# Mutating an antibody Fv against flavin reductase

The target was flavin reductase from Actinoplanes, possibly a single domain of it.

Target sequence: MTSHEPLWPQGLCAGCGLLWPCEPVVAQLVDEHGLGLPLSAALWKLFDQAAHAVPTAPVLALYEQCIRQPLALAEKLNRGDRR

Starting Fv: VH: DVQLQESGPSLVKPSQTLSLTCSVTGDSISSDDWSWIRKFPGNRLEYMGYVLLNGIIGYNPSLKSRISITRDTSKNQYYLDLNSVTTEDTATYYCANQDGDYWGQGTLVTVSA VL: DIVLTQSPATLSVTPGNSVSLSCRASQSVGNVLHWYQQKSHESPRLLIKYASTLESGIPSRFSGSGSGTDFTLSINSVETEDFGMYFCQQSNSDYATFGGGTKLEIK

In silico complex, binder last:
Amino acid sequence: MTSHEPLWPQGLCAGCGLLWPCEPVVAQLVDEHGLGLPLSAALWKLFDQAAHAVPTAPVLALYEQCIRQPLALAEKLNRGDRR
Amino acid sequence: DVQLQESGPSLVKPSQTLSLTCSVTGDSISSDDWSWIRKFPGNRLEYMGYVLLNGIIGYNPSLKSRISITRDTSKNQYYLDLNSVTTEDTATYYCANQDGDYWGQGTLVTVSA
Amino acid sequence: DIVLTQSPATLSVTPGNSVSLSCRASQSVGNVLHWYQQKSHESPRLLIKYASTLESGIPSRFSGSGSGTDFTLSINSVETEDFGMYFCQQSNSDYATFGGGTKLEIK
């Protein structure tokens, strides 16, 4: 089983090599929390984790990586996946 | 129907503090991320700073010693304070959400003796 | 500090013709590059986000391309309502920055 854990300081997924949180992580969070405020709260916890791991990281870049792009991906997954 | 409206003085004297309010209607400011942007004469835009949903605040380094952004969720407003202004701070000031979907109409602030 | 350089500074065009506007970043911003239009006496209007995603309500004659450091906004068959200022913006750093703008004017 491939683990989708972050590698610091680069912020890449150990399992897939893409920026963390990767699509599998986002999909799992959507499955666990749904959309809306619960998902947002979960992503902000990931933001906090990243900020603690790399305190010198550019703030809006982490915001884009951990919050905005994952929220956009989550909306895309919800539109394309009606189960 | 999210709407943003800037308010504050249109004329400020050099060395004073410029204080602006952004009033938000149609949604809670605690549900989004917010920023201040200004447009100088000559059509140049400058991003001034932000306040994120979780309360993190950041500023353009060129303004860092002079700028303060705060919010009051009970009034559904966020604020800009810019200290020690000079005539070079004359600009139209905009409030906007960080995503850029909602903008206020802008308020011209002139800094003149 | 990421500097965005827009060219040309001014672009004169006859309505009906097509144009391309350039934005170059001083270092990679990935795809986190957005395009705004600002007409006289109006607030900026988001046209394109993430280099190529057209915002709802924006005419399909607008399109964006690029990644990393080189980005292009294209307007196919310019209409009179398209004249005004165009700005690129990145938000993939400590704060956001805007380019210096391109003025699109009637020839």
């Amino acid at each position: 089983m491939t683990s989708h854990e972050p590698l610091w300081p680069q912020g890449l997924c150990a399992g897939c090599g893409l920026l963390w949180p990767c699509e599998p992580v986002v999909a799992q969070l959507v499955d666990e929390h749904g959309l809306g405020l619960p998902l947002s709260a979960a992503l902000w916890k990931l933001f906090d984790q990243a900020a603690h791991a790399v305190p010198t990281a550019p703030v809006l870049a982490l915001y884009e990586q951990c919050i905005r792009q994952p929220l956009a991906l989550a909306e895309k997954l919800n539109r394309g996946d009606r189960r | 129907d999210v709407q943003l409206q800037e308010s504050g003085p249109s004329l400020v004297k050099p060395s004073q503090t410029l204080s602006l309010t952004c009033s938000v209607t149609g949604d809670s400011i605690s549900s989004d991320d917010w920023s201040w942007i200004r447009k100088f004469p000559g059509n140049r835009l400058e991003y001034m700073g932000y306040v994120l949903l979780n309360g993190i605040i950041g500023y353009n380094p060129s303004l860092k010693s002079r700028i303060s952004i705060t919010r009051d969720t009970s009034k559904n407003q966020y604020y800009l304070d810019l200290n020690s202004v000079t005539t070079e701070d004359t600009a139209t000031y905009y409030c906007a959400n960080q995503d850029g979907d909602y903008w206020g109409q802008g308020t011209l602030v002139t800094v003149s003796a | 500090d990421i500097v965005l350089t827009q060219s040309p500074a001014t672009l004169s065009v006859t309505p009906g013709n097509s144009v391309s506007l350039s934005c170059r970043a001083s270092q990679s911003v990935g795809n986190v590059l957005h395009w705004y239009q600002q007409k006289s006496h109006e607030s900026p209007r988001l046209l394109i986000k993430y280099a190529s995603t057209l915002e709802s309500g924006i005419p399909s004659r607008f399109s964006g391309s690029g990644s990393g450091t080189d980005f292009t906004l294209s307007i196919n068959s310019v209409e009179t309502e398209d004249f005004g200022m165009y700005f690129c913006q990145q938000s993939n750093s400590d704060y956001a920055t805007f380019g210096g703008g391109t003025k699109l004017e009637i020839k």

Every structure and binding outcome here was predicted rather than measured.

## The contacts around target Leu60 and Glu64

The first mutant combined heavy-chain (HC) Tyr50Asn and Asn54Ser with light-chain (LC) Ser91Arg, each chain being numbered sequentially. It was predicted to weaken binding greatly. In the parent, HC Tyr50 had rested on target Val59 and Leu60, HC Asn54 had touched target Trp44, and LC Ser91 had hydrogen-bonded to target Glu64. Arginine may have been too bulky, but no reliable model of the complex emerged.

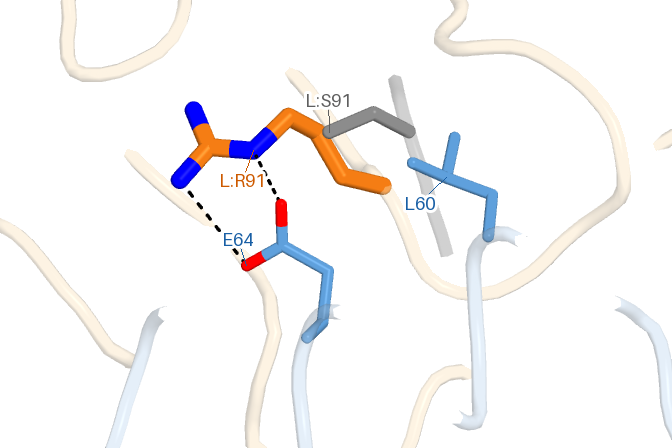
LC Ser91Arg, with the old side chain gray, the new one orange, and target Leu60 and Glu64 blue. Dashes in these pictures mark polar contacts in a single prediction; the text follows the consensus of the predictions, so the two can differ.

HC Asn54Val with LC Asn92Lys and Asp94Met was strongly disfavored by the calculation. LC Asn92 had only grazed target Ala61, whereas LC Asp94 had lain against target Pro58 and hydrogen-bonded to the Val59 backbone. Methionine would replace that bond poorly, although the uncertain pose left the cause open.

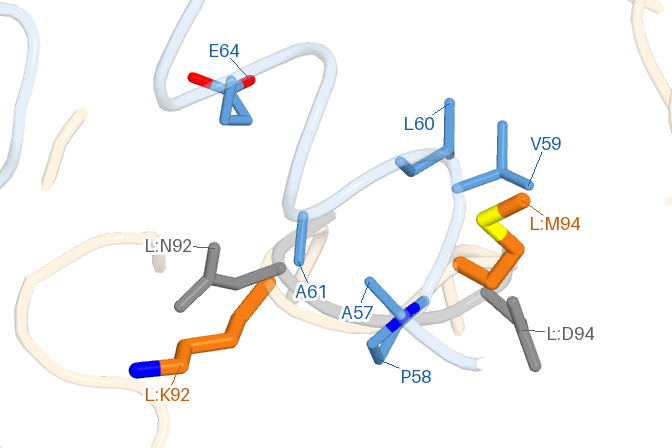
LC Asp94Met and Asn92Lys, overlaid on the parent's pose near target Pro58, Val59 and Ala61.

## The heavy chain at target Trp44, Tyr63 and Arg68

HC Ser31Asn, Leu53Ile and Asp99Met together were predicted to strengthen binding, and this mutant became the parent. HC residue 31 still made no lasting contact, and HC Ile53 only brushed target Trp44 and Tyr63. HC Met99 traded a salt bridge to target Arg68 for packing, while HC Asp33 gained a salt bridge and HC Gln98 a hydrogen bond to that arginine. The benefit may have come from covering the arginine while still giving it polar partners.

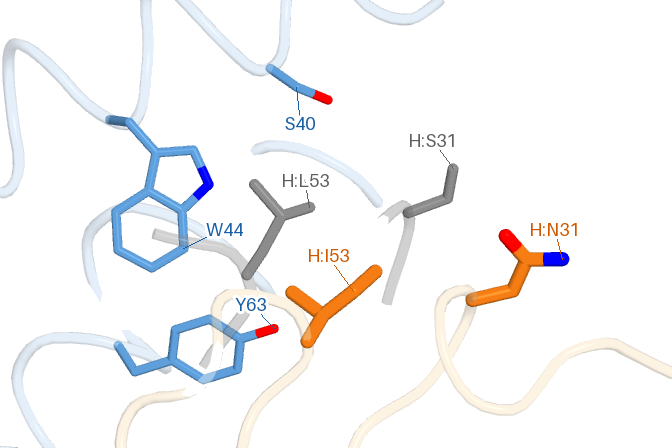
HC Leu53Ile and Ser31Asn with target Ser40, Trp44 and Tyr63.

HC Asp33Asn alone was predicted to destabilize the complex. The amide kept the hydrogen bond and packing with target Tyr63 but lost the salt bridge to Arg68. Because the two side chains are nearly identical in shape, the charge probably mattered in this parent.

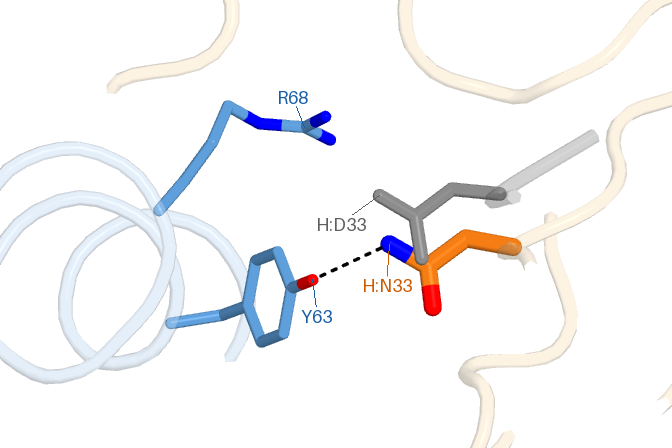
HC Asp33Asn with target Tyr63 and Arg68.

Combining HC Leu52Phe and Asn54Ile with LC Tyr50Lys was predicted to weaken binding sharply. HC Leu52 and Asn54 had met target Tyr63 and Trp44, respectively, and LC Tyr50 had hydrogen-bonded to target Glu64. The new HC side chains may have crowded the target's rings, but the mutant could not be placed reliably.

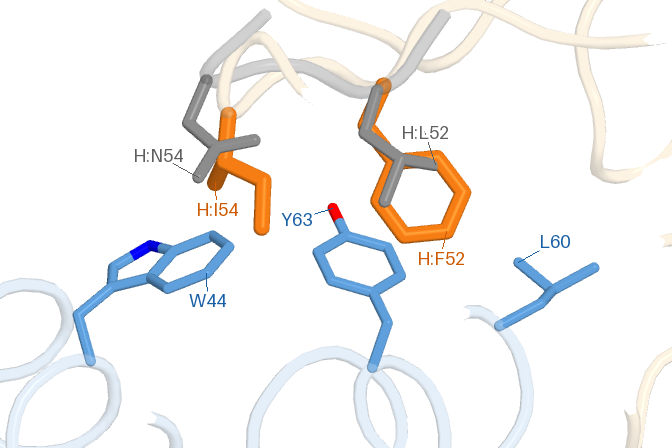
HC Asn54Ile and Leu52Phe, overlaid on the parent's pose near target Trp44, Leu60 and Tyr63.

HC Asp33Asn, now joined by HC Asn54Val and LC Ala96Ser, was heavily disfavored by the calculation. The salt bridge to target Arg68 again disappeared, while HC Val54 still met target Trp44 and LC Ser96 still skimmed target Leu60. The penalty exceeded that of Asp33Asn alone, implicating one or both additions, though the contacts did not show why.

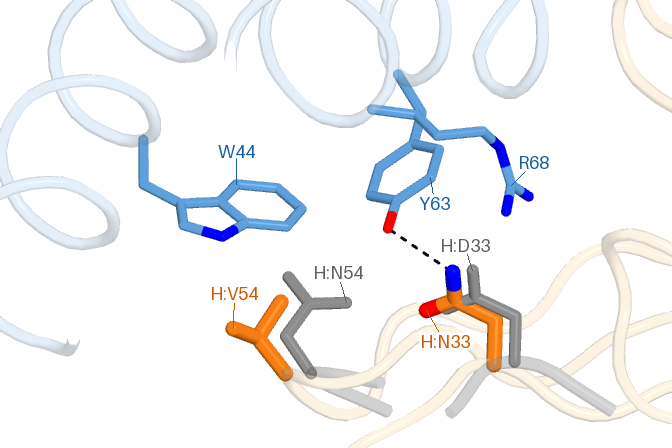
HC Asp33Asn and Asn54Val with target Trp44, Tyr63 and Arg68.

HC Ser30Thr, Ile53Leu and Gln98Leu left predicted binding about the same, and the parent was retained. HC Thr30 made no stable contact. HC Leu98 lay against target Leu60 and Tyr63 but gave up glutamine's hydrogen bond to Arg68, and the HC Asp33 salt bridge also vanished. New packing, including HC Leu52 and Leu53 against target Trp44, may have offset these polar losses.

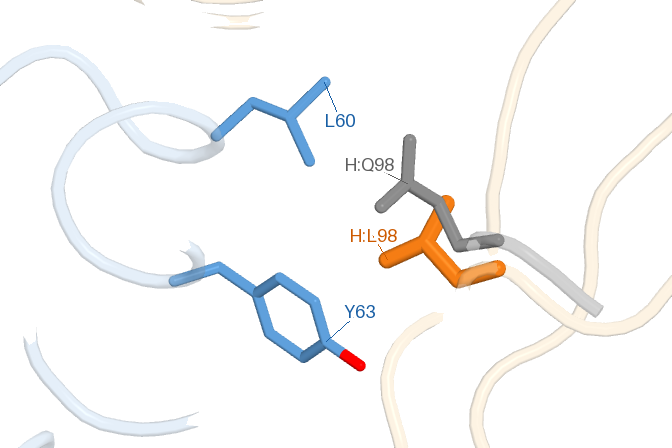
HC Gln98Leu near target Leu60 and Tyr63, with the parent overlaid on the mutant's pose.

## The surface around target Phe47 and Val59

A mutant carrying HC Tyr50Leu with LC Ser91Ala and Asp94Leu was predicted to destabilize the complex severely. It removed an aromatic ring from target Leu60, along with the groups that had hydrogen-bonded to target Glu64 and the Val59 backbone. Aliphatic side chains cannot make those bonds, a plausible cost, although no dependable pose was obtained.

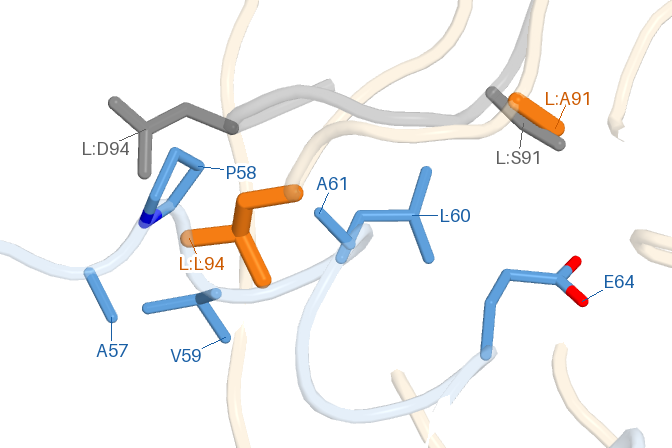
LC Asp94Leu and Ser91Ala, overlaid on the parent's pose near target Pro58, Val59, Leu60 and Glu64.

The single mutation HC Ile56Val was predicted to weaken binding. Isoleucine had reached target Trp44 and Phe47, whereas valine, one carbon smaller, merely grazed Val59. This aromatic patch apparently needed the longer side chain.

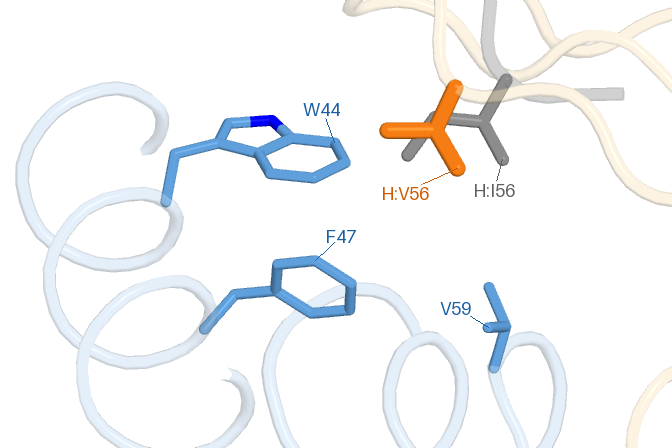
HC Ile56Val with target Trp44, Phe47 and Val59.

## Both chains along the target helix bearing Arg68

HC Asp33Gly was disfavored by the calculation. Without a side chain, the position lost its hold on target Tyr63 and Arg68, and HC Gln98 also lost its hydrogen bond to that arginine. Packing gained elsewhere, on target Leu37, Trp44 and Val59, evidently did not compensate.

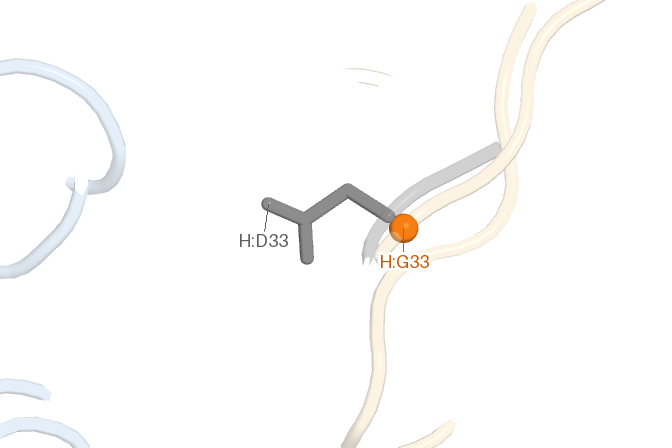
HC Asp33Gly, with the parent overlaid on the mutant's pose and no target residue close enough to draw.

Together, HC Asp33Thr, HC Met99Glu and LC Ser91Arg were predicted to weaken binding greatly. The replaced HC residues had both engaged target Arg68, and LC Ser91 had contacted target Leu60 and Glu64. The new charges looked complementary to the target's, yet no convincing pose resulted, suggesting that charge pairing also required a suitable fit.

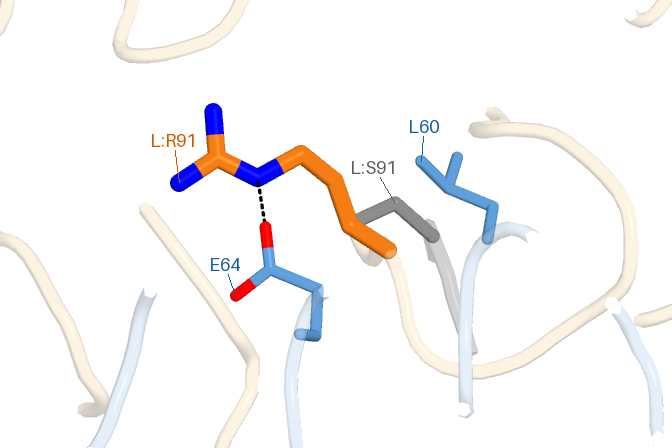
LC Ser91Arg with target Leu60 and Glu64.

HC Met99Phe with LC Tyr50Arg and Asp94Thr was predicted to stabilize the complex and became the parent. Where methionine had touched only target Arg68, HC Phe99 packed against target Tyr63, Arg68 and Leu71, and its backbone hydrogen-bonded to Arg68. HC Asn31, Tyr50 and Leu52 also gained packing.

There were apparent costs. LC Arg50 lost the hydrogen bond to target Glu64 and brought positive charge near Arg68, and LC Thr94 lost the bond to target Val59. HC Asp33 and Gln98 gave up their polar links to target Arg68. The broad phenylalanine ring may have outweighed all this, but its effect was never isolated.

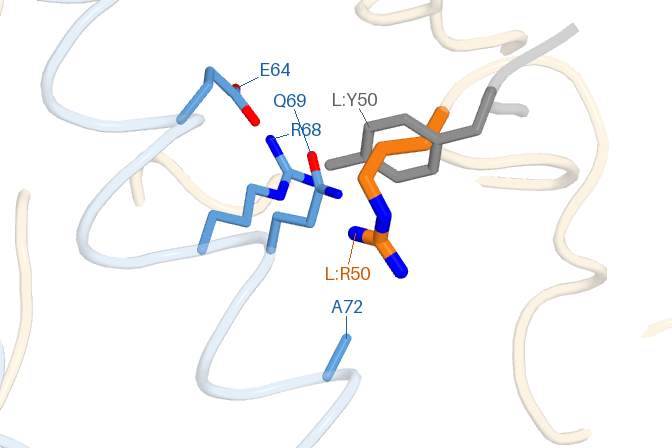
LC Tyr50Arg with target Glu64, Arg68, Gln69 and Ala72.

The combination of HC Ile53Leu, LC Val32Arg and LC Arg50Tyr was strongly disfavored by the calculation and gave no trustworthy pose. HC Leu53 and LC Tyr50 had both been accommodated earlier, so suspicion fell on LC Arg32. Valine had sat directly against target Glu64, perhaps leaving too little room for arginine despite its opposite charge.

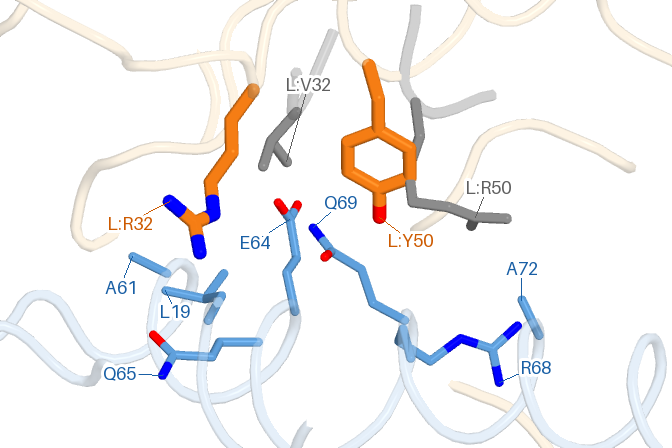
LC Arg50Tyr and Val32Arg with target residues including Glu64, Gln65, Arg68 and Gln69.

## The light chain at the target backbone from Val59 to Ala61

The reversion LC Thr94Asp was predicted to strengthen binding and was carried forward. Aspartate kept the contact with target Pro58 and restored the hydrogen bond to the Val59 backbone. That valine begins a helix, where exposed backbone NH groups suit a carboxylate, which probably explained the preference.

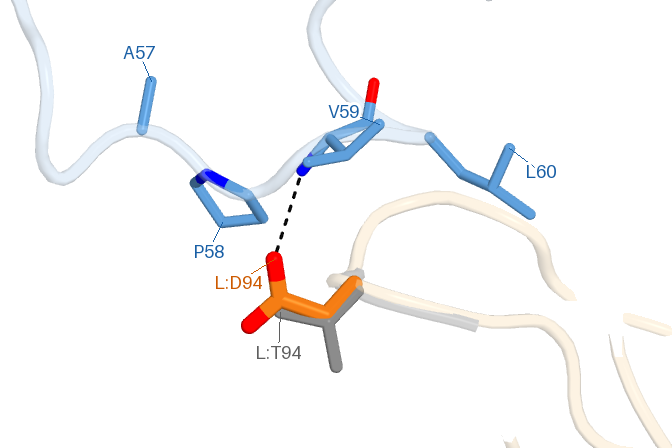
LC Thr94Asp with target Ala57, Pro58, Val59 and Leu60.

LC Arg50Tyr, Asn92Tyr and Ser93Thr were jointly predicted to destabilize the complex greatly. LC Tyr50 regained its hydrogen bond to target Glu64 and added other contacts, and LC Tyr92 only brushed target Ala61. However, LC Thr93 lost the backbone-to-backbone hydrogen bonding with target Leu60 and Ala61, LC His34 lost a bond to target Glu64, and LC Ser91 lost its packing. Disturbing CDR-L3 seemed to cost more than the tyrosine recovered.

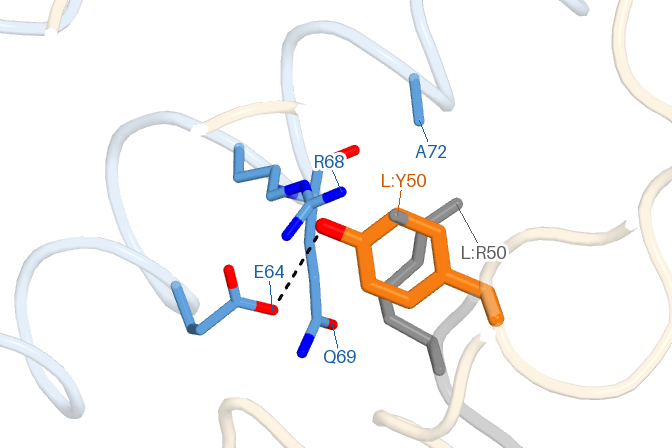
LC Arg50Tyr with target Glu64, Arg68, Gln69 and Ala72.

## The whole interface

The best design was the LC Thr94Asp mutant, predicted to bind far more strongly than the starting Fv. Its net mutations were HC Ser31Asn, Leu53Ile and Asp99Phe, and LC Tyr50Arg.

Final Fv: VH: DVQLQESGPSLVKPSQTLSLTCSVTGDSISNDDWSWIRKFPGNRLEYMGYVLINGIIGYNPSLKSRISITRDTSKNQYYLDLNSVTTEDTATYYCANQFGDYWGQGTLVTVSA VL: DIVLTQSPATLSVTPGNSVSLSCRASQSVGNVLHWYQQKSHESPRLLIKRASTLESGIPSRFSGSGSGTDFTLSINSVETEDFGMYFCQQSNSDYATFGGGTKLEIK

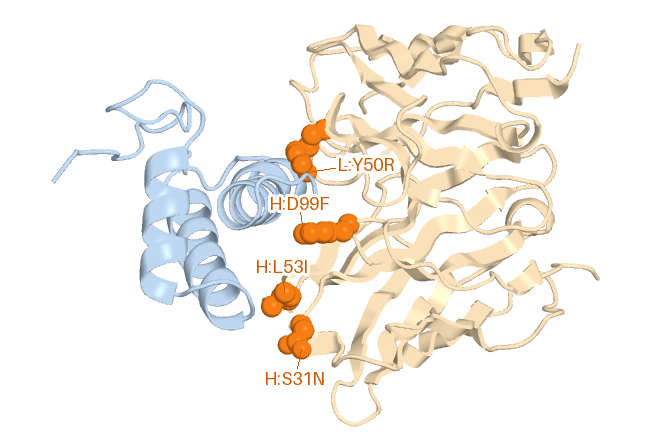
The final complex, with the target pale blue, the binder pale orange, and side chains that differ from the start as orange spheres.

The predictions favored a heavy chain that covered the target's hydrophobic surface. That meant isoleucine rather than valine at HC 56 to reach target Phe47, aliphatic residues at HC 52 and 53 beside target Trp44, and probably an aromatic ring at HC 99 against target Tyr63, Arg68 and Leu71. At HC 33, beside target Tyr63, aspartate was preferred to asparagine or glycine, at least while it could pair with target Arg68.

In the light chain, the predictions favored precise hydrogen bonding: Asp94 to the target Val59 backbone and, less certainly, Ser93 to the backbone of target Leu60 and Ala61, and Ser91 to target Glu64. They disfavored every mutant that replaced HC Tyr50, HC Asn54 or LC Ser91, or put arginine at LC 32, although these mutations were tested only in combinations.